The target is a DUF982 domain-containing protein from Mesorhizobium.

Target sequence: MGAFLPVRIAFMNLKTTSFISSVAEARAAMDAGWKNKHLHSYRKALRLLEEAQAGTCRQSVAFAAFVKAARDQDMVVSDQPSEGLKRLDALASSIYEQARQLPRSV

Starting minibinder sequence: PSRREIFRALKDIYPDLPDDVTRDFADILAMPPSEAALDRLDRIFERNARNYPGDEELYEVYFRLREMIEELL

Computed backbone of the complex, before any changes:
């Protein structure tokens, strides 16, 4: 499995940021200065990263869980929604809501 | 909406995404939220990340769609 596009993370009590671009780096980062290691998203990310290192979880799945855990604790640098992201969110929400409301065929 | 309509909407939002990437994401959005949709999303992401290794929009769309579909399961 190759490297991912790096995510820039700010850990507690550090003046600099870290770029995390792999499952191995993300797993090591789980031991660094997190604001709250009891949150569900942190614990899920830890479990999935361990599973990915053991070969029982896709690396992209574990990496996505890591990024979500970091976002939930406001640790991702420059993590403001882009205009594209807002529009994507609206599009996807509309598609899924319309699918729920479609009339059933007889 | 149809897959073609979803493709066009995505192309309008992310005009710099490659067309094959945009088509792959449109296919996902045309599927109901499900474990099958997540599995396919992960597979297309890994392939497209290999083909376009620096594409920030590819990652942005992947992370957001994955989160949205998971929340709906």

All structures and outcomes here were computed, so any change in binding is a prediction rather than a measurement.

## Variant 1: positions 1, 59, 63 and 70

Four binder edits came together: Pro1Tyr, Tyr59Ile, Phe63Ile and Glu70Gln. On the target, Pro1 had touched Ile95, Tyr59 had contacted Phe4 and Leu5, and Glu70 had paired with Lys44. The binder's Phe63 had rested against the target's Phe63, Ala64 and Val67.

The variant ranked far lower than the starting design, which remained the working design. No reliable complex was predicted, and no single edit could be blamed.

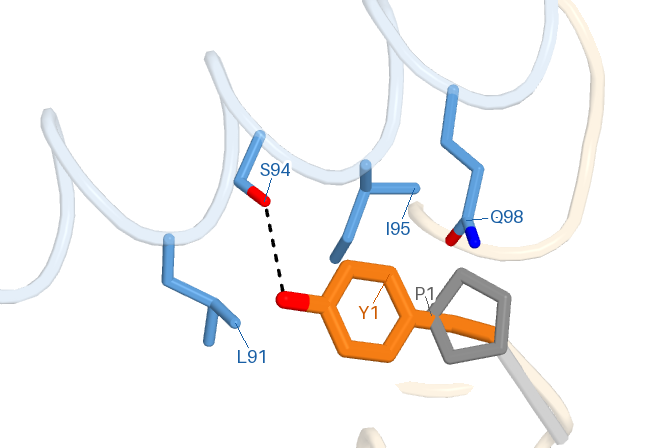
Pro1Tyr is shown near target Leu91 and Ile95, with the old side chain gray, the new one orange and target residues blue. Each close-up shows one of several predicted models, with close polar atoms joined by dashes; the discussion ignores those that don't recur across predictions.

## Variant 2: position 63

Phe63Asp replaced the ring in binder helix 4 that lay against target Phe63, Ala64 and Val67. It ranked far lower, and the binder could not be placed with confidence. Burying a carboxylate against this nonpolar patch was probably costly.

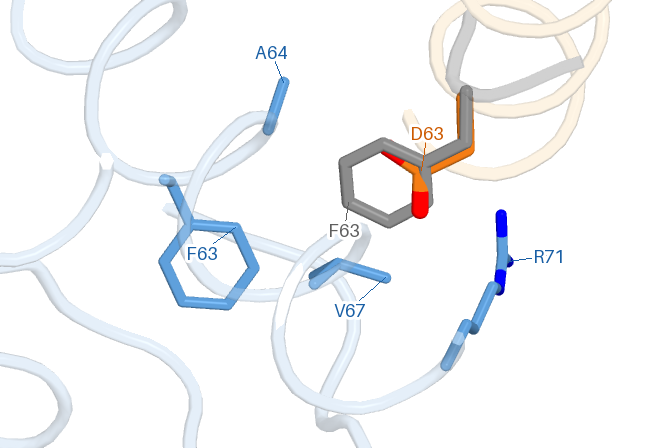
Phe63Asp is shown with target Phe63, Ala64 and Val67.

## Variant 3: position 63

Phe63Leu put a smaller hydrophobic side chain against the same three target residues. This variant also fell far below the working design. Leucine touched only Ala64, and binder Glu60 lost its hydrogen bond to the backbone of target Leu85. In this background, leucine apparently covered too little of the patch.

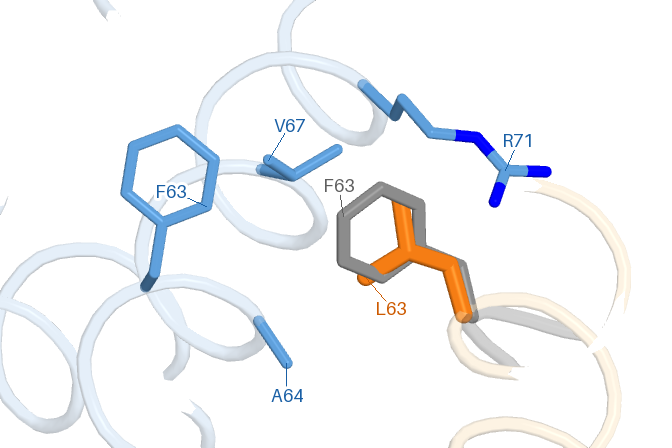
Phe63Leu is shown with target Phe63, Ala64 and Val67.

## Variant 4: positions 9, 13, 55 and 69

The edits were Ala9Glu, Ile13Val, Asp55Glu and Ile69Val. In binder helix 1, Ala9 had touched target Leu91, and Ile13 had reached Gly84, Arg87 and Leu91. Asp55 had grazed target Leu5, while Ile69 had leaned on Tyr96.

Together they ranked far lower. Glu9 kept its contact and Glu55 had no lasting partner, while Val13 lost Leu91 and Val69 hardly reached Tyr96. Thinner hydrophobic packing was a plausible cause, though neither shortening was tested alone.

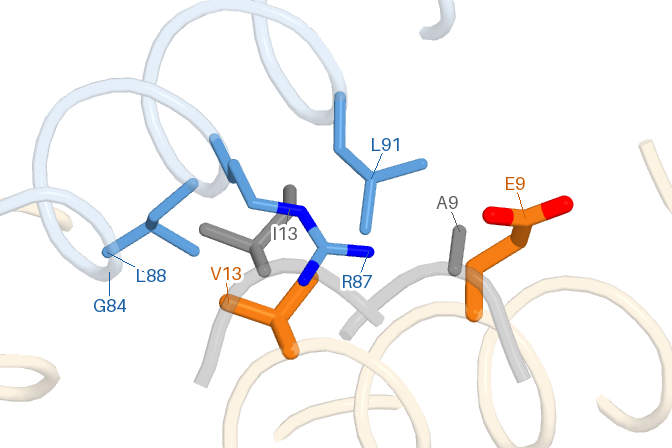
Ile13Val and Ala9Glu are shown with target Gly84, Arg87, Leu88 and Leu91.

## Variant 5: position 71

Glu71Asp shortened a helix 4 residue that had no persistent contact with the target. The variant ranked lower, even though Asp71 formed a salt bridge with target Lys68. The contacts did not explain the drop.

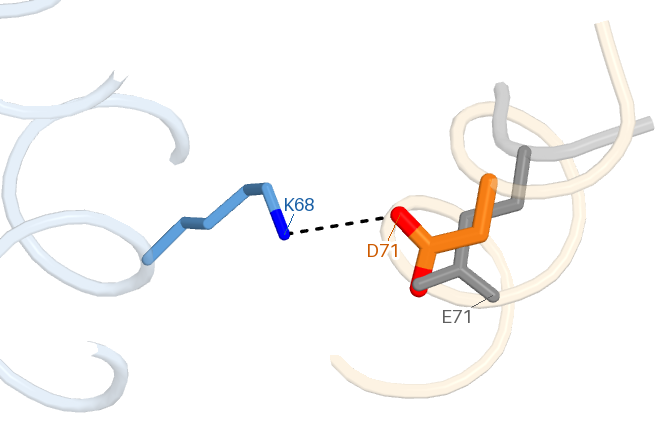
Glu71Asp is shown with target Lys68.

## Variant 6: positions 60 and 62

Glu60Tyr was combined with Tyr62Lys. Binder Glu60 had hydrogen-bonded to target Ser82 and the Leu85 backbone, whereas Tyr62 had only brushed target Ser60, Val61 and Ala64.

The pair ranked far lower and yielded no dependable binding geometry. Losing the glutamate's hydrogen bonds, losing the ring at 62, or both could have been responsible.

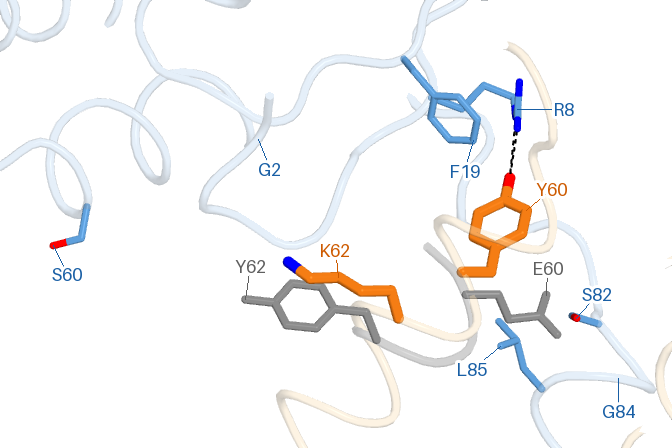
Glu60Tyr and Tyr62Lys are shown with target Ser60, Ser82, Gly84 and Leu85.

## Variant 7: positions 29 and 65

This variant carried Leu29Val and Leu65Pro. From binder helix 2, Leu29 had nestled against target Ala92, Ile95 and Tyr96, while Leu65 had lightly touched Leu88 and Ala92.

It ranked far lower, with its placement left uncertain. Proline lacks the amide hydrogen needed within a helix and may have distorted helix 4, while valine offered less reach at 29.

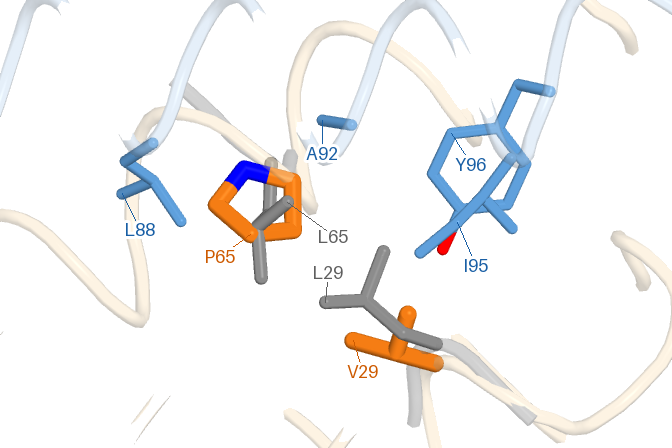
Leu29Val and Leu65Pro are shown with target Leu88, Ala92, Ile95 and Tyr96.

## Variant 8: position 62

Tyr62Ile changed only the binder ring that skimmed target Ser60, Val61 and Ala64. The result was a far lower rank and no trustworthy complex. Such light contacts did not account for this, although the tyrosine may have supported the binder's own fold.

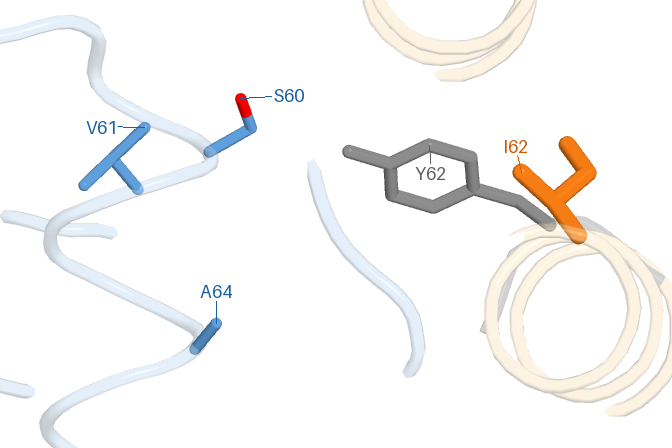
Tyr62Ile is shown with target Ser60, Val61 and Ala64.

## Variant 9: position 59

Tyr59Gln altered a helix 4 residue that had packed against target Phe4 and Leu5 and hydrogen-bonded to the Leu5 backbone. The variant ranked higher and became the working design.

Glutamine gave up Phe4 but kept both interactions with Leu5, suggesting that a slimmer polar side chain suited this loop. Elsewhere, binder Glu71 paired with target Lys68, and binder Arg43 moved away from the like-charged target Arg58. Binder Glu46 and Glu60 each gave up an interaction.

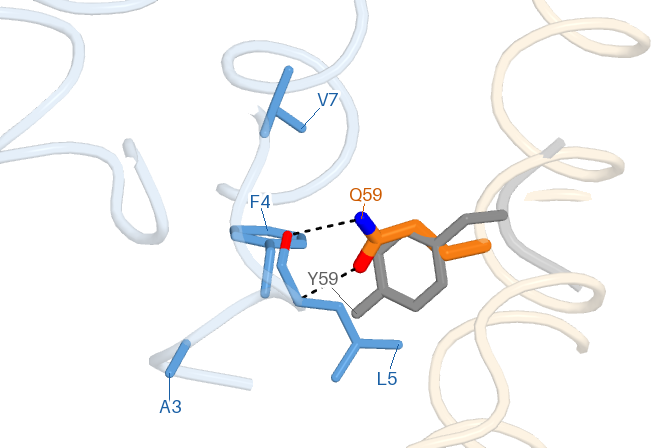
Tyr59Gln is shown with target Phe4, Leu5 and Val7.

## Variant 10: position 9

Ala9Arg lengthened a binder side chain that touched target Leu91. The rank was essentially unchanged, and the edit was not kept. Arginine still contacted Leu91 but found no partner for its charge, and binder Arg43 again approached target Arg58.

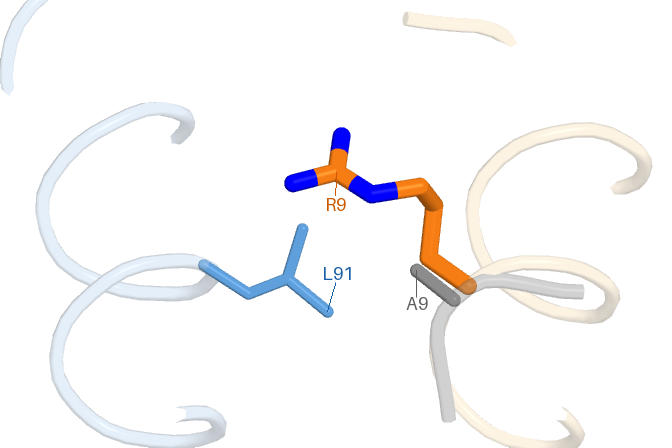
Ala9Arg is shown with target Leu91.

## Variant 11: positions 9 and 68

Ala9Arg, beside target Leu91, was now joined by Met68Arg. Binder Met68 had lain against target Asp89 and Ala92.

The combination ranked lower. Arg9 kept Leu91, but Arg68 exchanged the methionine's packing for a hydrogen bond to target Ser93, and binder Glu71 lost its bridge to target Lys68. Since Ala9Arg alone had been neutral, the cost likely came from Arg68, which had no acidic partner in this model.

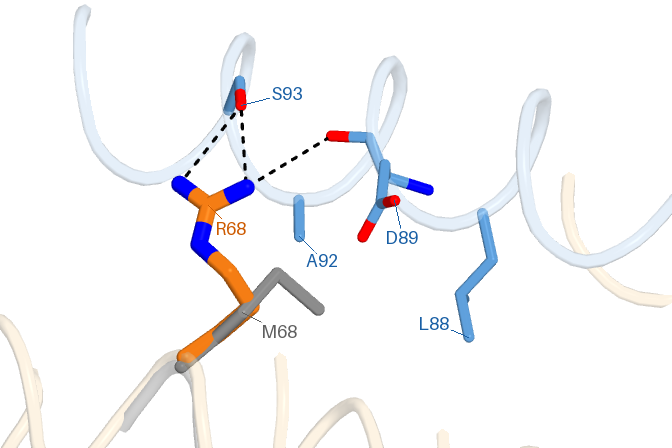
Met68Arg is shown with target Asp89, Ala92 and Ser93.

## Variant 12: positions 46 and 63

Glu46Lys and Phe63Lys introduced two positive charges. Binder Glu46 had formed a salt bridge with target Arg58, and binder Phe63 had covered target Phe63, Ala64 and Val67.

The variant ranked far lower. Neither lysine held a target contact, and the binder shifted, pulling its Phe45 and Glu56 off their partners. Repulsion from Arg58 and a charge facing the nonpolar patch were both likely liabilities.

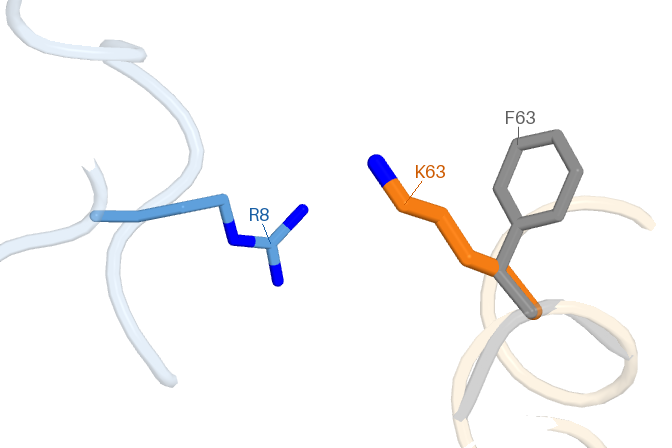
Phe63Lys is shown with target Arg8, the old binder laid onto the new pose.

## Variant 13: position 42

Asp42Ala trimmed a residue in binder helix 3 that had rested against target Arg58. It ranked far below the working design. Alanine made only glancing contact with target Arg58, Ser60 and Val61, and binder Arg43 moved close to Arg58. The acid may have been offsetting those positive charges in this background.

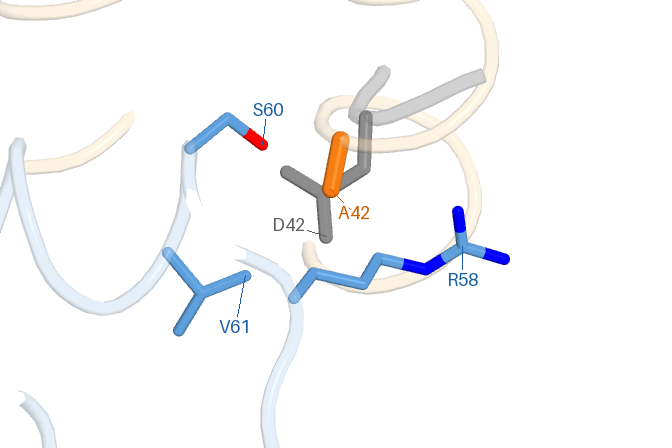
Asp42Ala is shown with target Arg58, Ser60 and Val61.

## Variant 14: positions 12 and 63

Asp12Ser was paired with Phe63Leu. Binder Asp12 had formed a salt bridge with target Arg87, and binder Phe63 still lay on target Phe63, Ala64 and Val67.

This variant ranked higher, and both edits entered the working design. Ser12 hydrogen-bonded to Arg87, and Leu63 reached Val67 as well as Ala64. Leucine had fared badly in variant 3, so Gln59 or Ser12 may have let it settle differently. The gain could not be assigned to either edit alone.

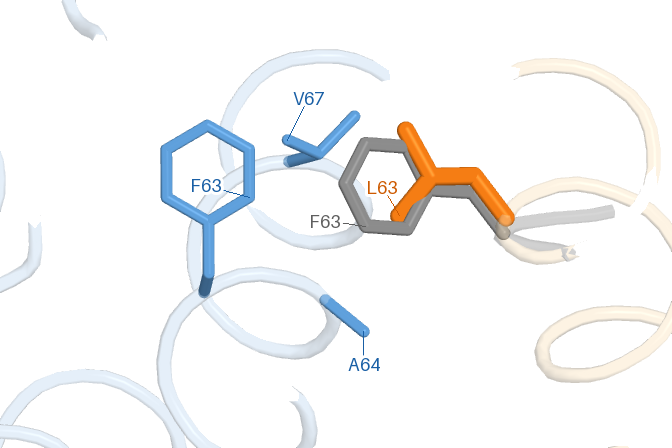
Phe63Leu is shown with target Phe63, Ala64 and Val67.

## Variant 15: positions 42, 66, 68 and 71

The edits were Asp42Ala, Arg66His, Met68Arg and Glu71Asp. In the working design, binder Asp42 and Arg66 had both touched target Val61. Met68 had contacted target Asp89 and Ala92, and Glu71 had paired with target Lys68.

The set ranked higher, and all four were carried forward. Arg68 now formed a salt bridge with Asp89, Asp71 kept the bridge to Lys68, His66 lay against target Ala64, and Ala42 made only light contacts. Three of these edits had appeared in lower-ranking variants, so their value evidently depended on context. Replacing Arg66 may have made the loss of nearby Asp42 easier to bear, but no variant isolated this.

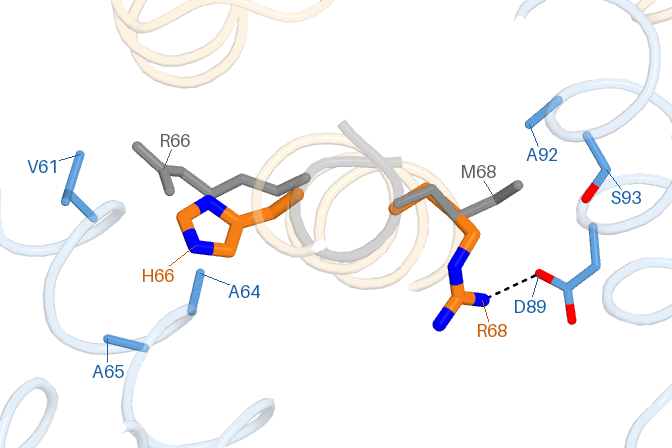
Met68Arg and Arg66His are shown with target Val61, Ala64, Asp89 and Ala92.

## Variant 16: positions 54 and 59

Gly54Asp accompanied the reversion Gln59Tyr. In a binder loop, Gly54 had grazed target Leu5, while Gln59 had packed against Leu5 and hydrogen-bonded to its backbone.

The rank was lower. Asp54 found no stable partner, and Tyr59 regained target Phe4 but lacked the hydrogen bond. This agreed with the preference for glutamine in variant 9, although replacing a flexible glycine could also have contributed.

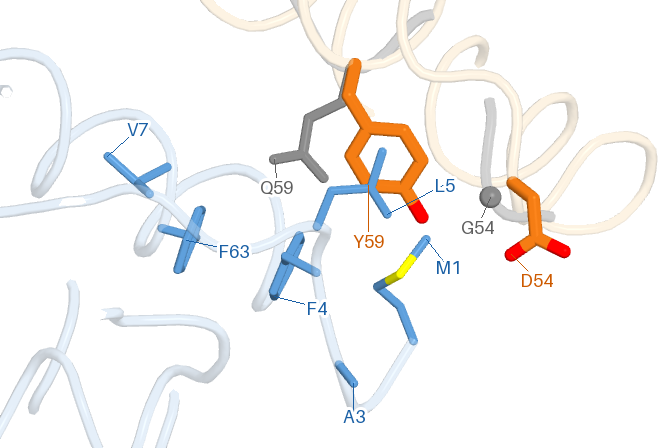
Gln59Tyr and Gly54Asp are shown with target Phe4, Leu5 and Val7.

## Variant 17: positions 12 and 68

Ser12Asp and Arg68Tyr changed two polar contacts, the binder serine's hydrogen bond to target Arg87 and the binder arginine's salt bridge to target Asp89.

The variant ranked lower. Asp12 scarcely reached Arg87, while Tyr68 spread over target Ala92, Ser93 and Tyr96 and hydrogen-bonded to Ser93. The added packing apparently did not make up for the two lost interactions.

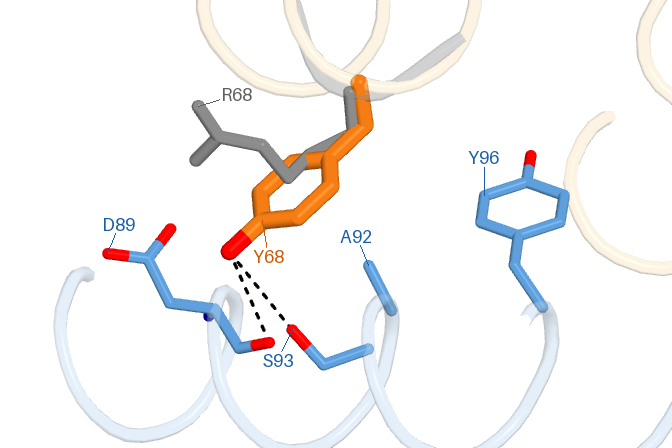
Arg68Tyr is shown with target Asp89, Ala92, Ser93 and Tyr96.

## Variant 18: positions 63 and 71

Leu63Tyr came with Asp71Glu. Binder Leu63 had contacted target Ala64 and Val67, and Asp71 had paired with target Lys68.

The pair ranked far lower. Tyr63 kept both contacts and added target Phe63, but Glu71 lost the salt bridge. That loss, or a hydroxyl poorly suited to the nonpolar patch, may have outweighed the extra contact.

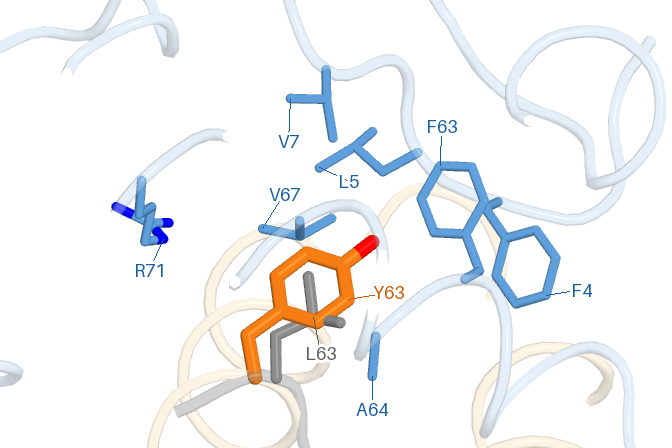
Leu63Tyr is shown with target Phe63, Ala64, Val67 and Arg71.

## What the target favors

The best design was variant 15, which ranked far higher than the start and had a confidently predicted interface. It carried Asp12Ser, Asp42Ala, Tyr59Gln, Phe63Leu, Arg66His, Met68Arg and Glu71Asp.

Final sequence: PSRREIFRALKSIYPDLPDDVTRDFADILAMPPSEAALDRLARIFERNARNYPGDEELQEVYLRLHERIEDLL

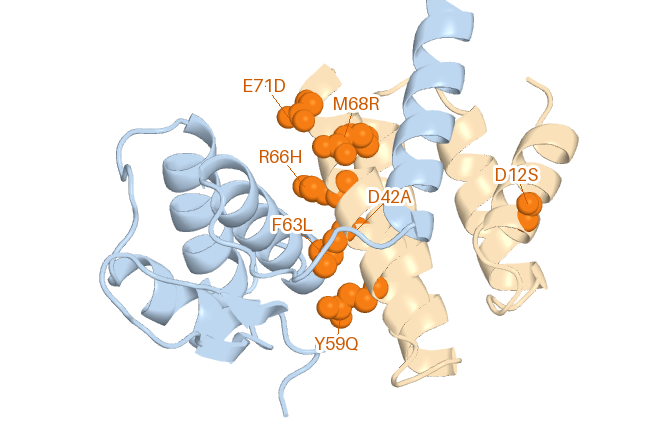
The final complex is shown with the target pale blue, the binder pale orange and side chains that differ from the start as orange spheres.

The predictions favored hydrophobic cover for the target helix bearing Leu88, Leu91, Ala92, Ile95 and Tyr96, supplied by binder residues including Ile13, Tyr14, Leu29 and Ile69. At target Ala64 and Val67 they favored a nonpolar residue at binder position 63, phenylalanine or leucine depending on background, with tyrosine retained at 62.

Around these patches, the preferred side chains were polar. Binder Gln59 hydrogen-bonded to the target's Leu5 backbone, and Ser12 to target Arg87. Acids at binder positions 46, 70 and 71 met target Arg58, Lys44 and Lys68, while arginines at 64 and 68 met target Asp89.

The predictions disfavored charge at binder position 63 and isoleucine at 62. Combinations that shortened hydrophobic contacts, reversed the charge at 46 or put proline in helix 4 also ranked far lower. Extra contacts alone did not ensure a higher rank, and edits at 42, 63, 68 and 71 were favored only in the company of other changes.